# Mutating a minibinder against a DUF86 domain-containing protein

The target was a DUF86 domain-containing protein from a Chloroflexota bacterium.

Target sequence: MRPRANKYLRDILDATLLISQFADGKSFAEYESDVLLRSAVERQLTILCEAMAQLSVHDQSLAARITDYDAVIGMRIVLVHRYADLDDRRVWSTITLSLPTLIREVTELLEQG

Starting binder, 63 residues: SLPNFGLTREQRRIARRMYRAIWRGDPARFFRIMNSPEFESFGDARPRILVFVDYLLERREQQ

All structures here were computer models of the target with the binder, and all binding outcomes were predicted from them rather than measured.

## The helix 2 face and its surroundings

Binding after F31Q/L57H was predicted to be much weaker than for the starting design, which served as the baseline. Binder F31, in helix 2, had rested against target G74, M75, V78 and R90, and binder L57, in helix 4, against target H81. The mutant could not be placed reliably on the target. Both mutations made greasy side chains polar, which may have cost nonpolar packing, but their effects could not be separated.

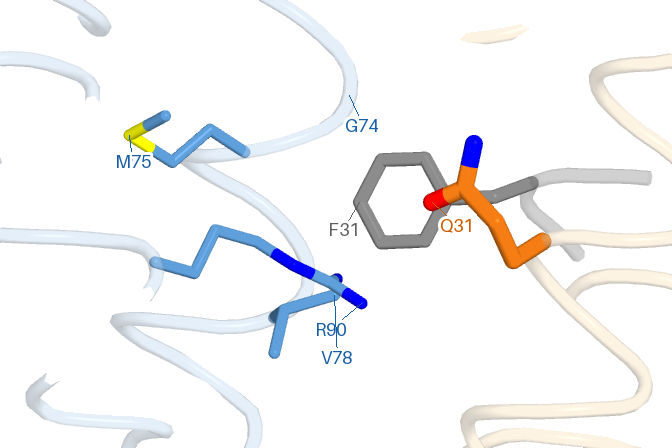
F31Q beside target G74, M75, V78 and R90, with the old side chain gray, the new one orange and target residues blue. Dashes in these pictures mark polar contacts in a single prediction; the text follows the consensus of the predictions, so the two can differ.

Introducing R20E/R24N left the predicted affinity about where it was. Neither helix 1 position touched the target consistently before or after, which probably explained why removing two positive charges and adding a negative one mattered so little. The baseline stayed.

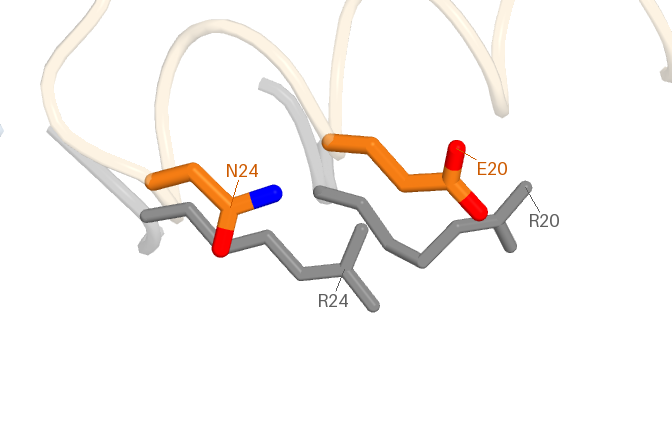
R20E/R24N, with no target residue close enough to be drawn.

R46N/E61A came out as probably looser than the baseline and was dropped. In binder helix 4, R46 had formed a salt bridge with target D70, and E61 a hydrogen bond with target H81. The shorter, neutral N46 only grazed D70, and A61 made no lasting contact. New packing of binder F30 on target V78 and binder E58 on target H81 apparently did not make up for the lost polar links.

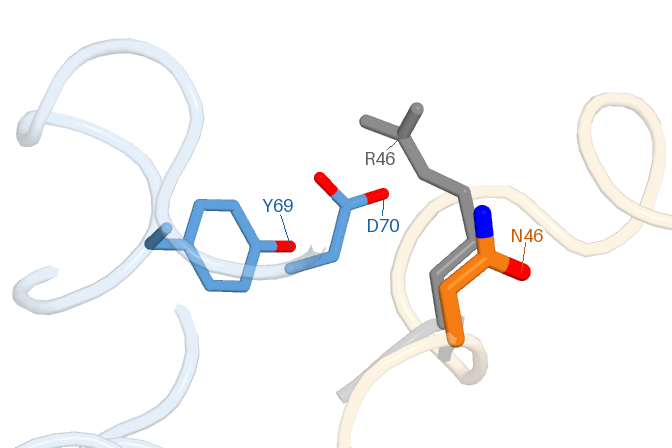
R46N beside target Y69 and D70.

All told, the F30L/E61Q mutant was predicted to bind more weakly, and it was set aside. In binder helix 2, L30 touched target G74 and I77 just as F30 had. Binder Q61 lay against target Y83 instead of hydrogen bonding to H81, while binder M34 picked up target G74 and binder E58 picked up H81. Either the smaller side chain at 30 or the lost hydrogen bond could have been responsible.

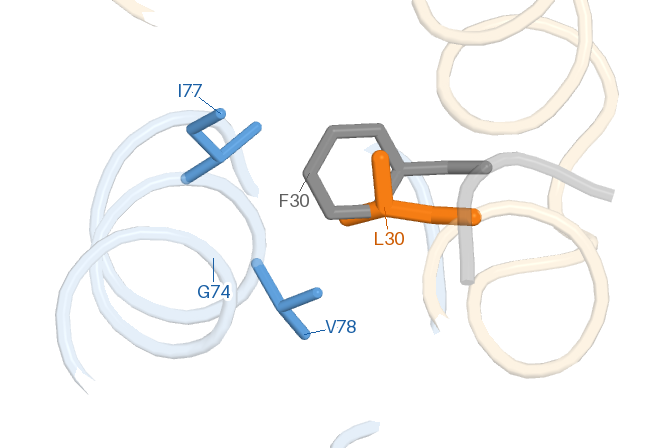
F30L beside target G74, I77 and V78.

As for F31Q/D54F, it was expected to bind far worse than the baseline, and it gave no dependable model of the complex. Besides losing the ring at binder position 31, it lost the helix 4 carboxylate of D54, which had made a salt bridge with target R76 and a hydrogen bond with target H81. Phenylalanine can make neither, although the accompanying F31Q left its share of the loss unknown.

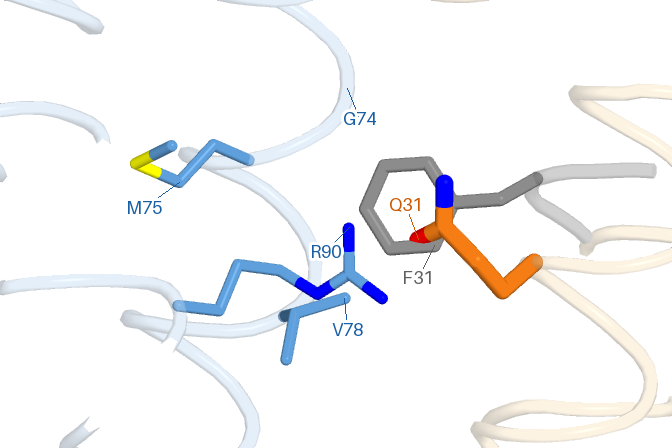
F31Q beside target G74, M75, V78 and R90.

## The leucines of helix 4

Predicted binding after L50F/L57Y was much weaker, so the baseline was kept. Binder L50 had sat against target D70 and I73, and binder L57 against target H81. With aromatic rings at both positions, the mutant's placement became uncertain. One or both rings may have been too bulky for spaces that suited leucine.

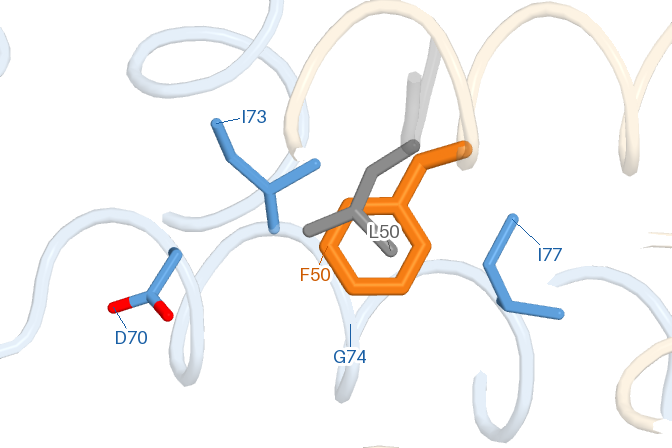
L50F beside target D70, I73, G74 and I77.

Introducing L57G alone sharply lowered the predicted affinity, and the mutant was discarded. Glycine removed the side chain that had covered target H81, and no trustworthy bound arrangement remained. This single mutation showed that the design depended on binder position 57. Lost packing was one plausible reason, and glycine's tendency to loosen a helix was another.

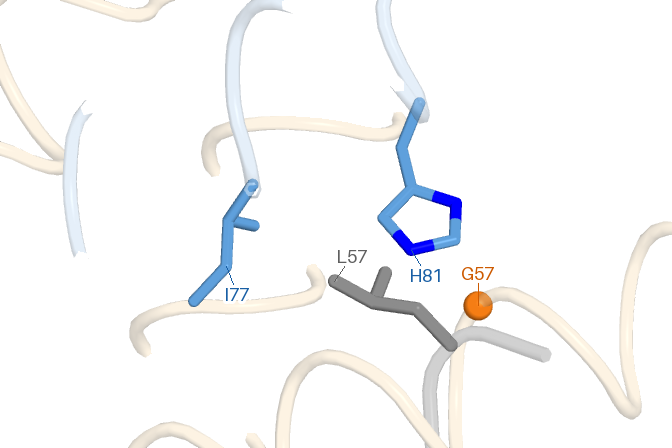
L57G beside target I77 and H81.

L50D/L57R was flagged as probably far looser than the baseline, which again stood. The model settled on no convincing complex. Both leucines had become charged, and an aspartate at binder position 50 would have faced the like charge of target D70 and the nonpolar I73. That looked unfavorable, but losing the leucine against target H81 might have been enough by itself.

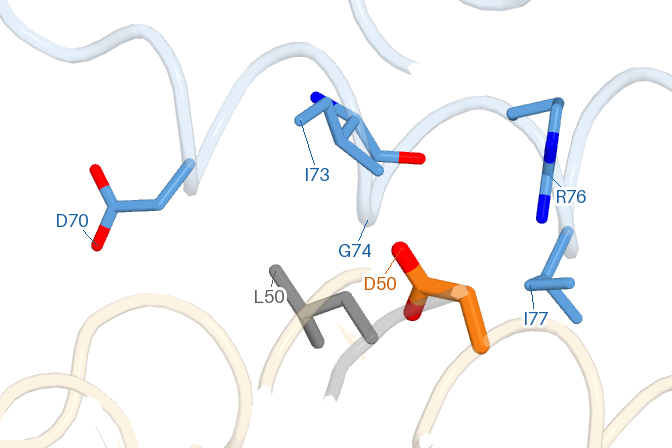
L50D beside target D70, I73, G74, R76 and I77.

## Helices 1 and 2 and the nearby contacts

Overall, the I22E/D44E mutant was computed to bind much more weakly and was not kept. Binder I22, in helix 1, had leaned on target I77 and R82, and the binder's loop residue D44 on target A64. The mutant had no reliable binding position. A charge beside I77 seemed more disruptive than a slightly longer acid in a loop, though the pair did not prove it.

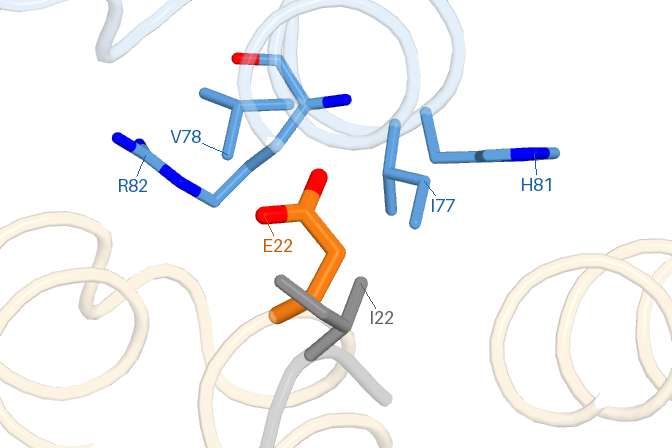
I22E beside target I77, V78, H81 and R82.

With I22T, the prediction was for worse binding, and isoleucine stayed. Binder T22 made a backbone hydrogen bond to target R82 but no longer packed against I77 or R82. Binder F30 gained target V78, and binder M34 shifted from target D70 to G74. Threonine is branched like isoleucine but smaller and more polar, so the result suggested that nonpolar bulk mattered here.

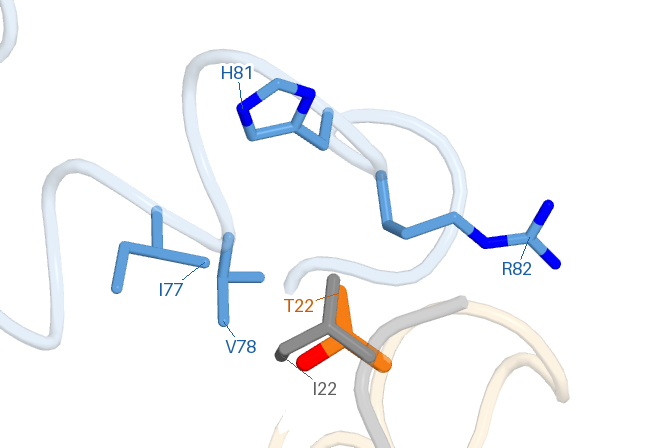
I22T beside target I77, V78, H81 and R82.

Modelled binding after F31W was about the same. Binder W31 met target G74, M75, V78 and R90, as phenylalanine had, and binder F30 added a contact with V78. The site seemed to have room for a larger aromatic ring without rewarding it, and the baseline kept F31.

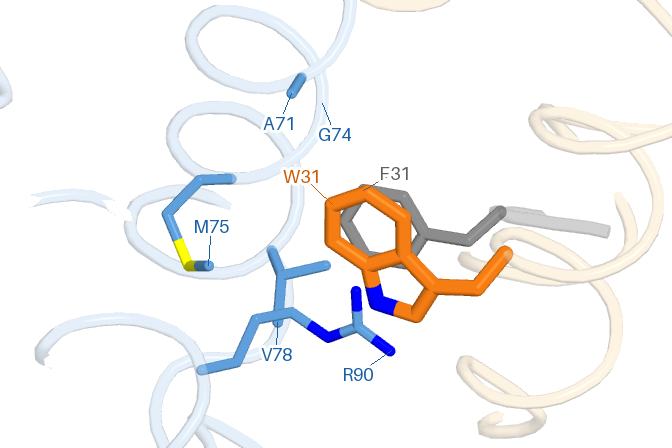
F31W beside target A71, G74, M75, V78 and R90.

Introducing F31M/L57M greatly reduced the predicted affinity, and the mutant was dropped. Its position on the target was too uncertain to read any contacts. Both side chains remained nonpolar, so greasiness alone was apparently not enough. Flexible methionine may have been a poor substitute for the flat ring against target V78 and R90, the branched leucine against target H81, or both.

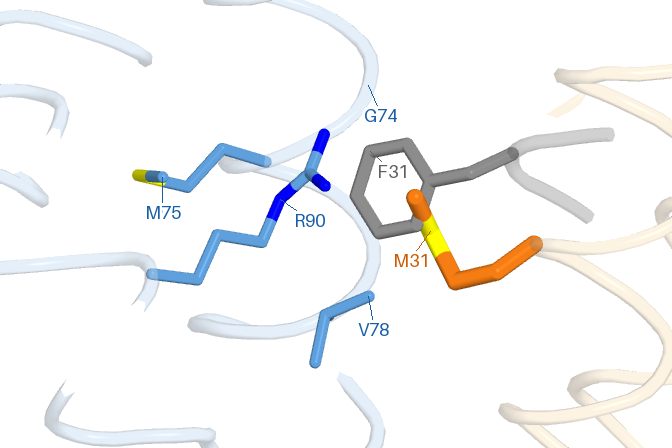
F31M beside target G74, M75, V78 and R90.

M34F registered as probably looser than the baseline and was not carried forward. In binder helix 2, F34 kept methionine's contact with target D70 and added A71. Elsewhere, binder I22 and W23 gained target Y83 and binder F30 gained target V78, while binder I22 lost target R82 and binder P27 lost target D85. The rigid ring may have nudged the binder, but these exchanges did not clearly explain the decline.

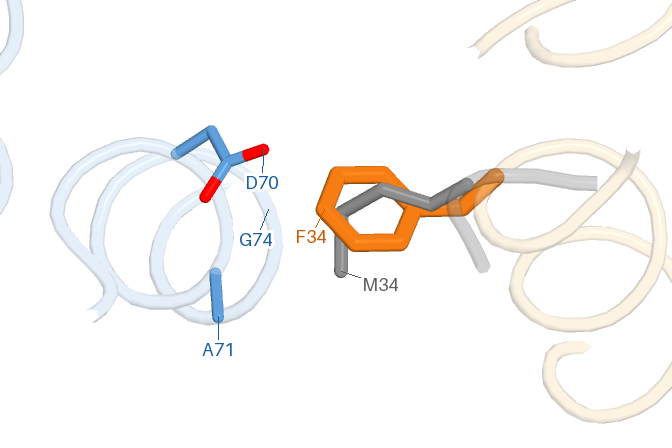
M34F beside target D70, A71 and G74.

## Along helix 4 and across to helix 2

On balance, the D54L/E61D mutant was predicted to bind more weakly, leaving the baseline unchanged. Binder L54 packed against target R76 and I77, but the salt bridge to R76 and the hydrogen bond to H81 were gone. The shorter binder D61 merely brushed target V80 and H81. Among other shifts, binder I22 moved from target R82 to H81, and binder P27 left target D85. Added nonpolar contact seemed a poor trade for the polar bonds of the original acids.

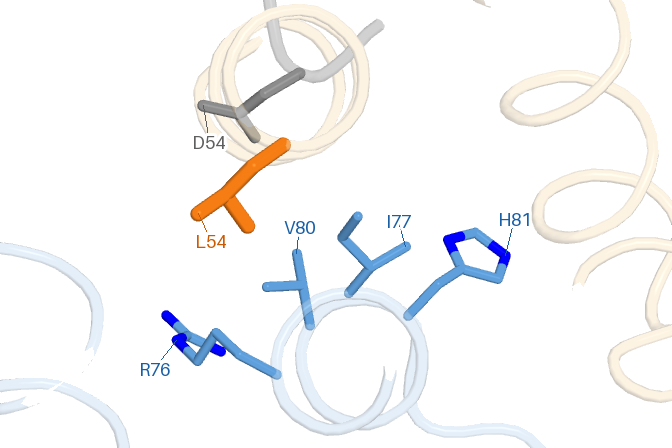
D54L beside target R76, I77, V80 and H81.

In the case of V51H, the prediction was for far better binding, and this mutant became the baseline. Binder V51, in helix 4, had touched only target V57, whereas H51 reached target A53 as well. The larger ring probably filled space that valine had left open. The other side of the interface also shifted: binder I22 and W23 gained target Y83, I22 left target R82, binder P27 moved from target D85 to A84, and binder F31 lost target G74. Much of that shift had also appeared with M34F, so the local fit of histidine was the likelier explanation.

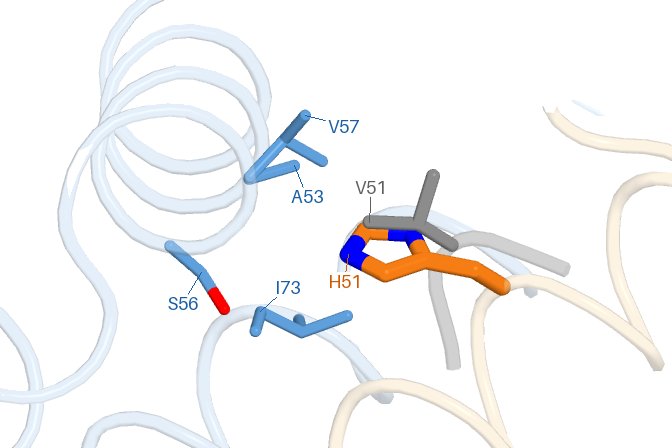
V51H beside target A53, S56, V57 and I73.

Binding after N4D/F31Y was predicted to be stronger still, and both mutations joined V51H in the baseline. Binder position 4, in a loop, made no consistent target contact as either residue. Binder Y31 kept target V78 and R90 but gave up M75, so the contacts did not account for the gain. A ring with a polar tip might have suited the neighborhood of R90, or the added negative charge might have helped, but neither mutation was tested alone.

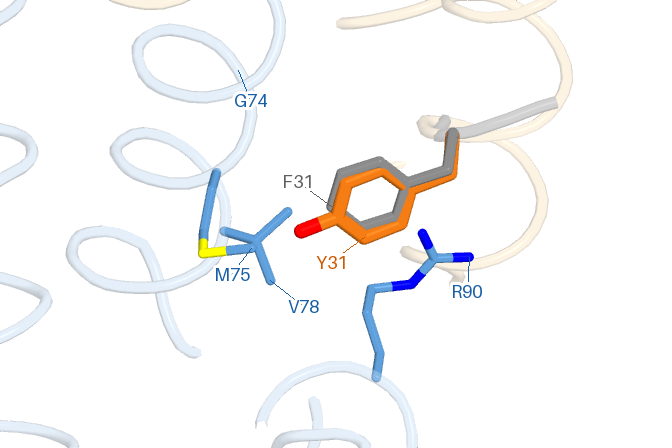
F31Y beside target G74, M75, V78 and R90.

Introducing E58D kept the predicted affinity roughly level, and E58 was retained. In the current baseline, this helix 4 glutamate lay against target H81, which the shorter aspartate hardly reached. That contact therefore seemed to contribute little, at least while the negative charge was preserved.

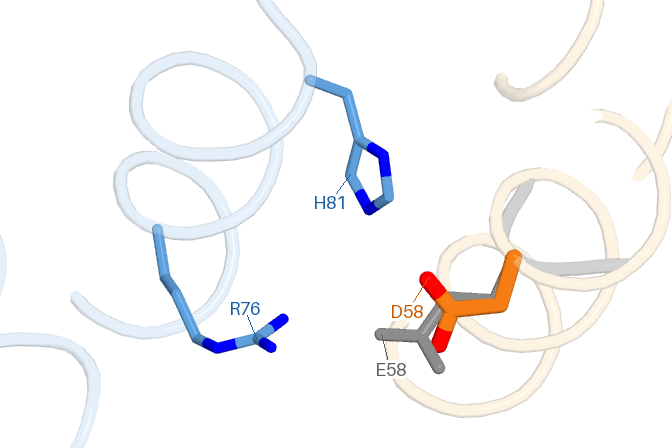
E58D beside target R76 and H81.

L50M stood out as probably much looser than the baseline and was rejected. Binder L50 by then nestled against target D70, I73, G74 and I77, and M50 held only I73. Binder I22 and W23 lost target Y83, and binder P27 lost target V78. Earlier contacts returned, from binder I22, P27 and M34 to target R82, D85 and D70 respectively. Since methionine is similarly sized and nonpolar, the site appeared to need leucine's branched shape.

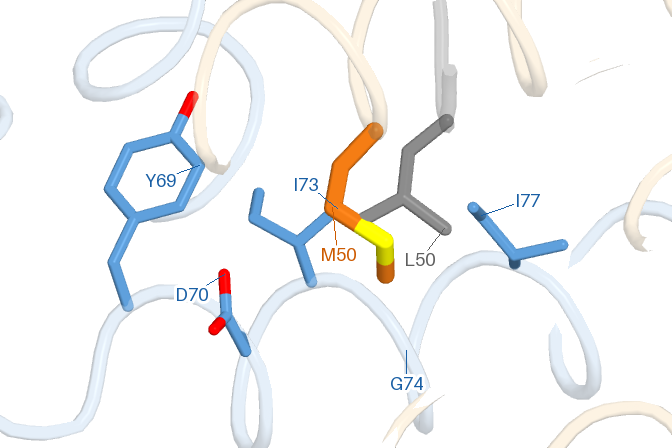
L50M beside target Y69, D70, I73, G74 and I77.

Taken together, P27V/P47A was predicted to bind more strongly, and both mutations were kept. In binder helix 2, V27 retained target V78 and exchanged A84 for R82. In helix 4, A47 touched target Y69 as proline had. Binder I22 and W23 traded their packing on target Y83 for backbone hydrogen bonds to R82, binder H51 gained a hydrogen bond to target S56, and binder E61 lost one to Y83. Replacing the prolines may have let the helices settle more favorably, though neither mutation could be credited separately.

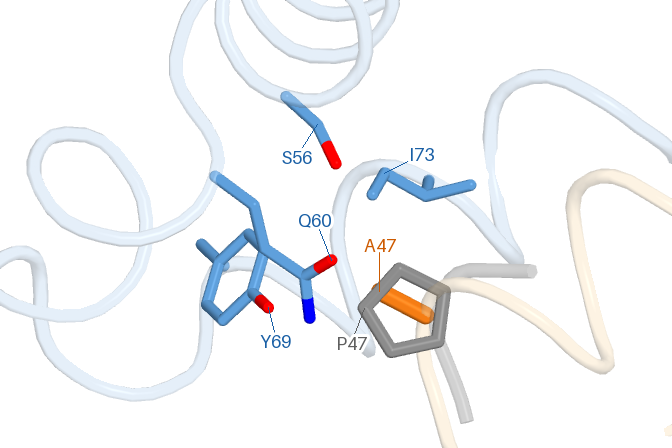
P47A beside target S56, Q60, Y69 and I73.

## What the target wants from a binder

The best design carried N4D/P27V/F31Y/P47A/V51H. It was predicted to bind far better than the starting design, and its interface was modelled with confidence.

Final binder: SLPDFGLTREQRRIARRMYRAIWRGDVARFYRIMNSPEFESFGDARARILHFVDYLLERREQQ

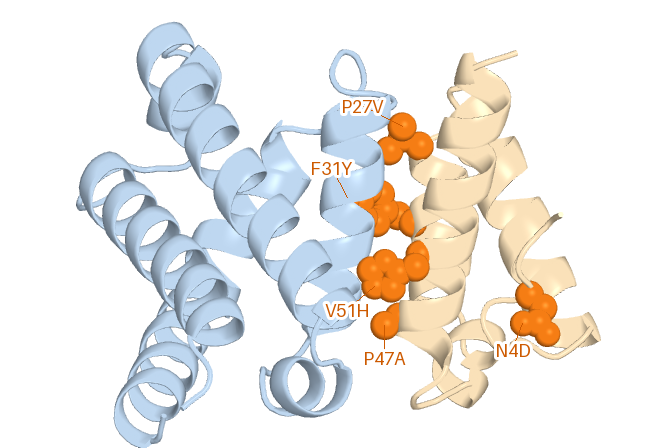
The whole final complex, with the target pale blue, the binder pale orange and side chains that differ from the start shown as orange spheres.

The predictions favored closely fitted nonpolar side chains along the target helix bearing I73, G74, I77, V78 and H81. Binder L50 against I73, G74 and I77, L57 against H81, and I22 against I77 each had support from a single mutation. Binder position 31 appeared to want an aromatic ring against target V78 and R90, with F30 and a flexible M34 beside it. The clearest gain from one mutation came from histidine at binder position 51, which ended up against target A53, V57 and I73 and hydrogen bonded to S56.

Around this packing, the predictions favored charged partners: binder R46 for target D70, binder D54 for target R76 and H81, and binder E61 for H81. That evidence came only from paired mutations, as did the support for D4, V27, Y31 and A47. Binder positions 20, 24 and 58 tolerated the changes tried.

The models argued against replacing either leucine, even with methionine, making binder position 22 polar, or placing phenylalanine at 34. Less certainly, they also disfavored removing the ring at 31 or trading the salt bridges and hydrogen bonds for extra nonpolar contact.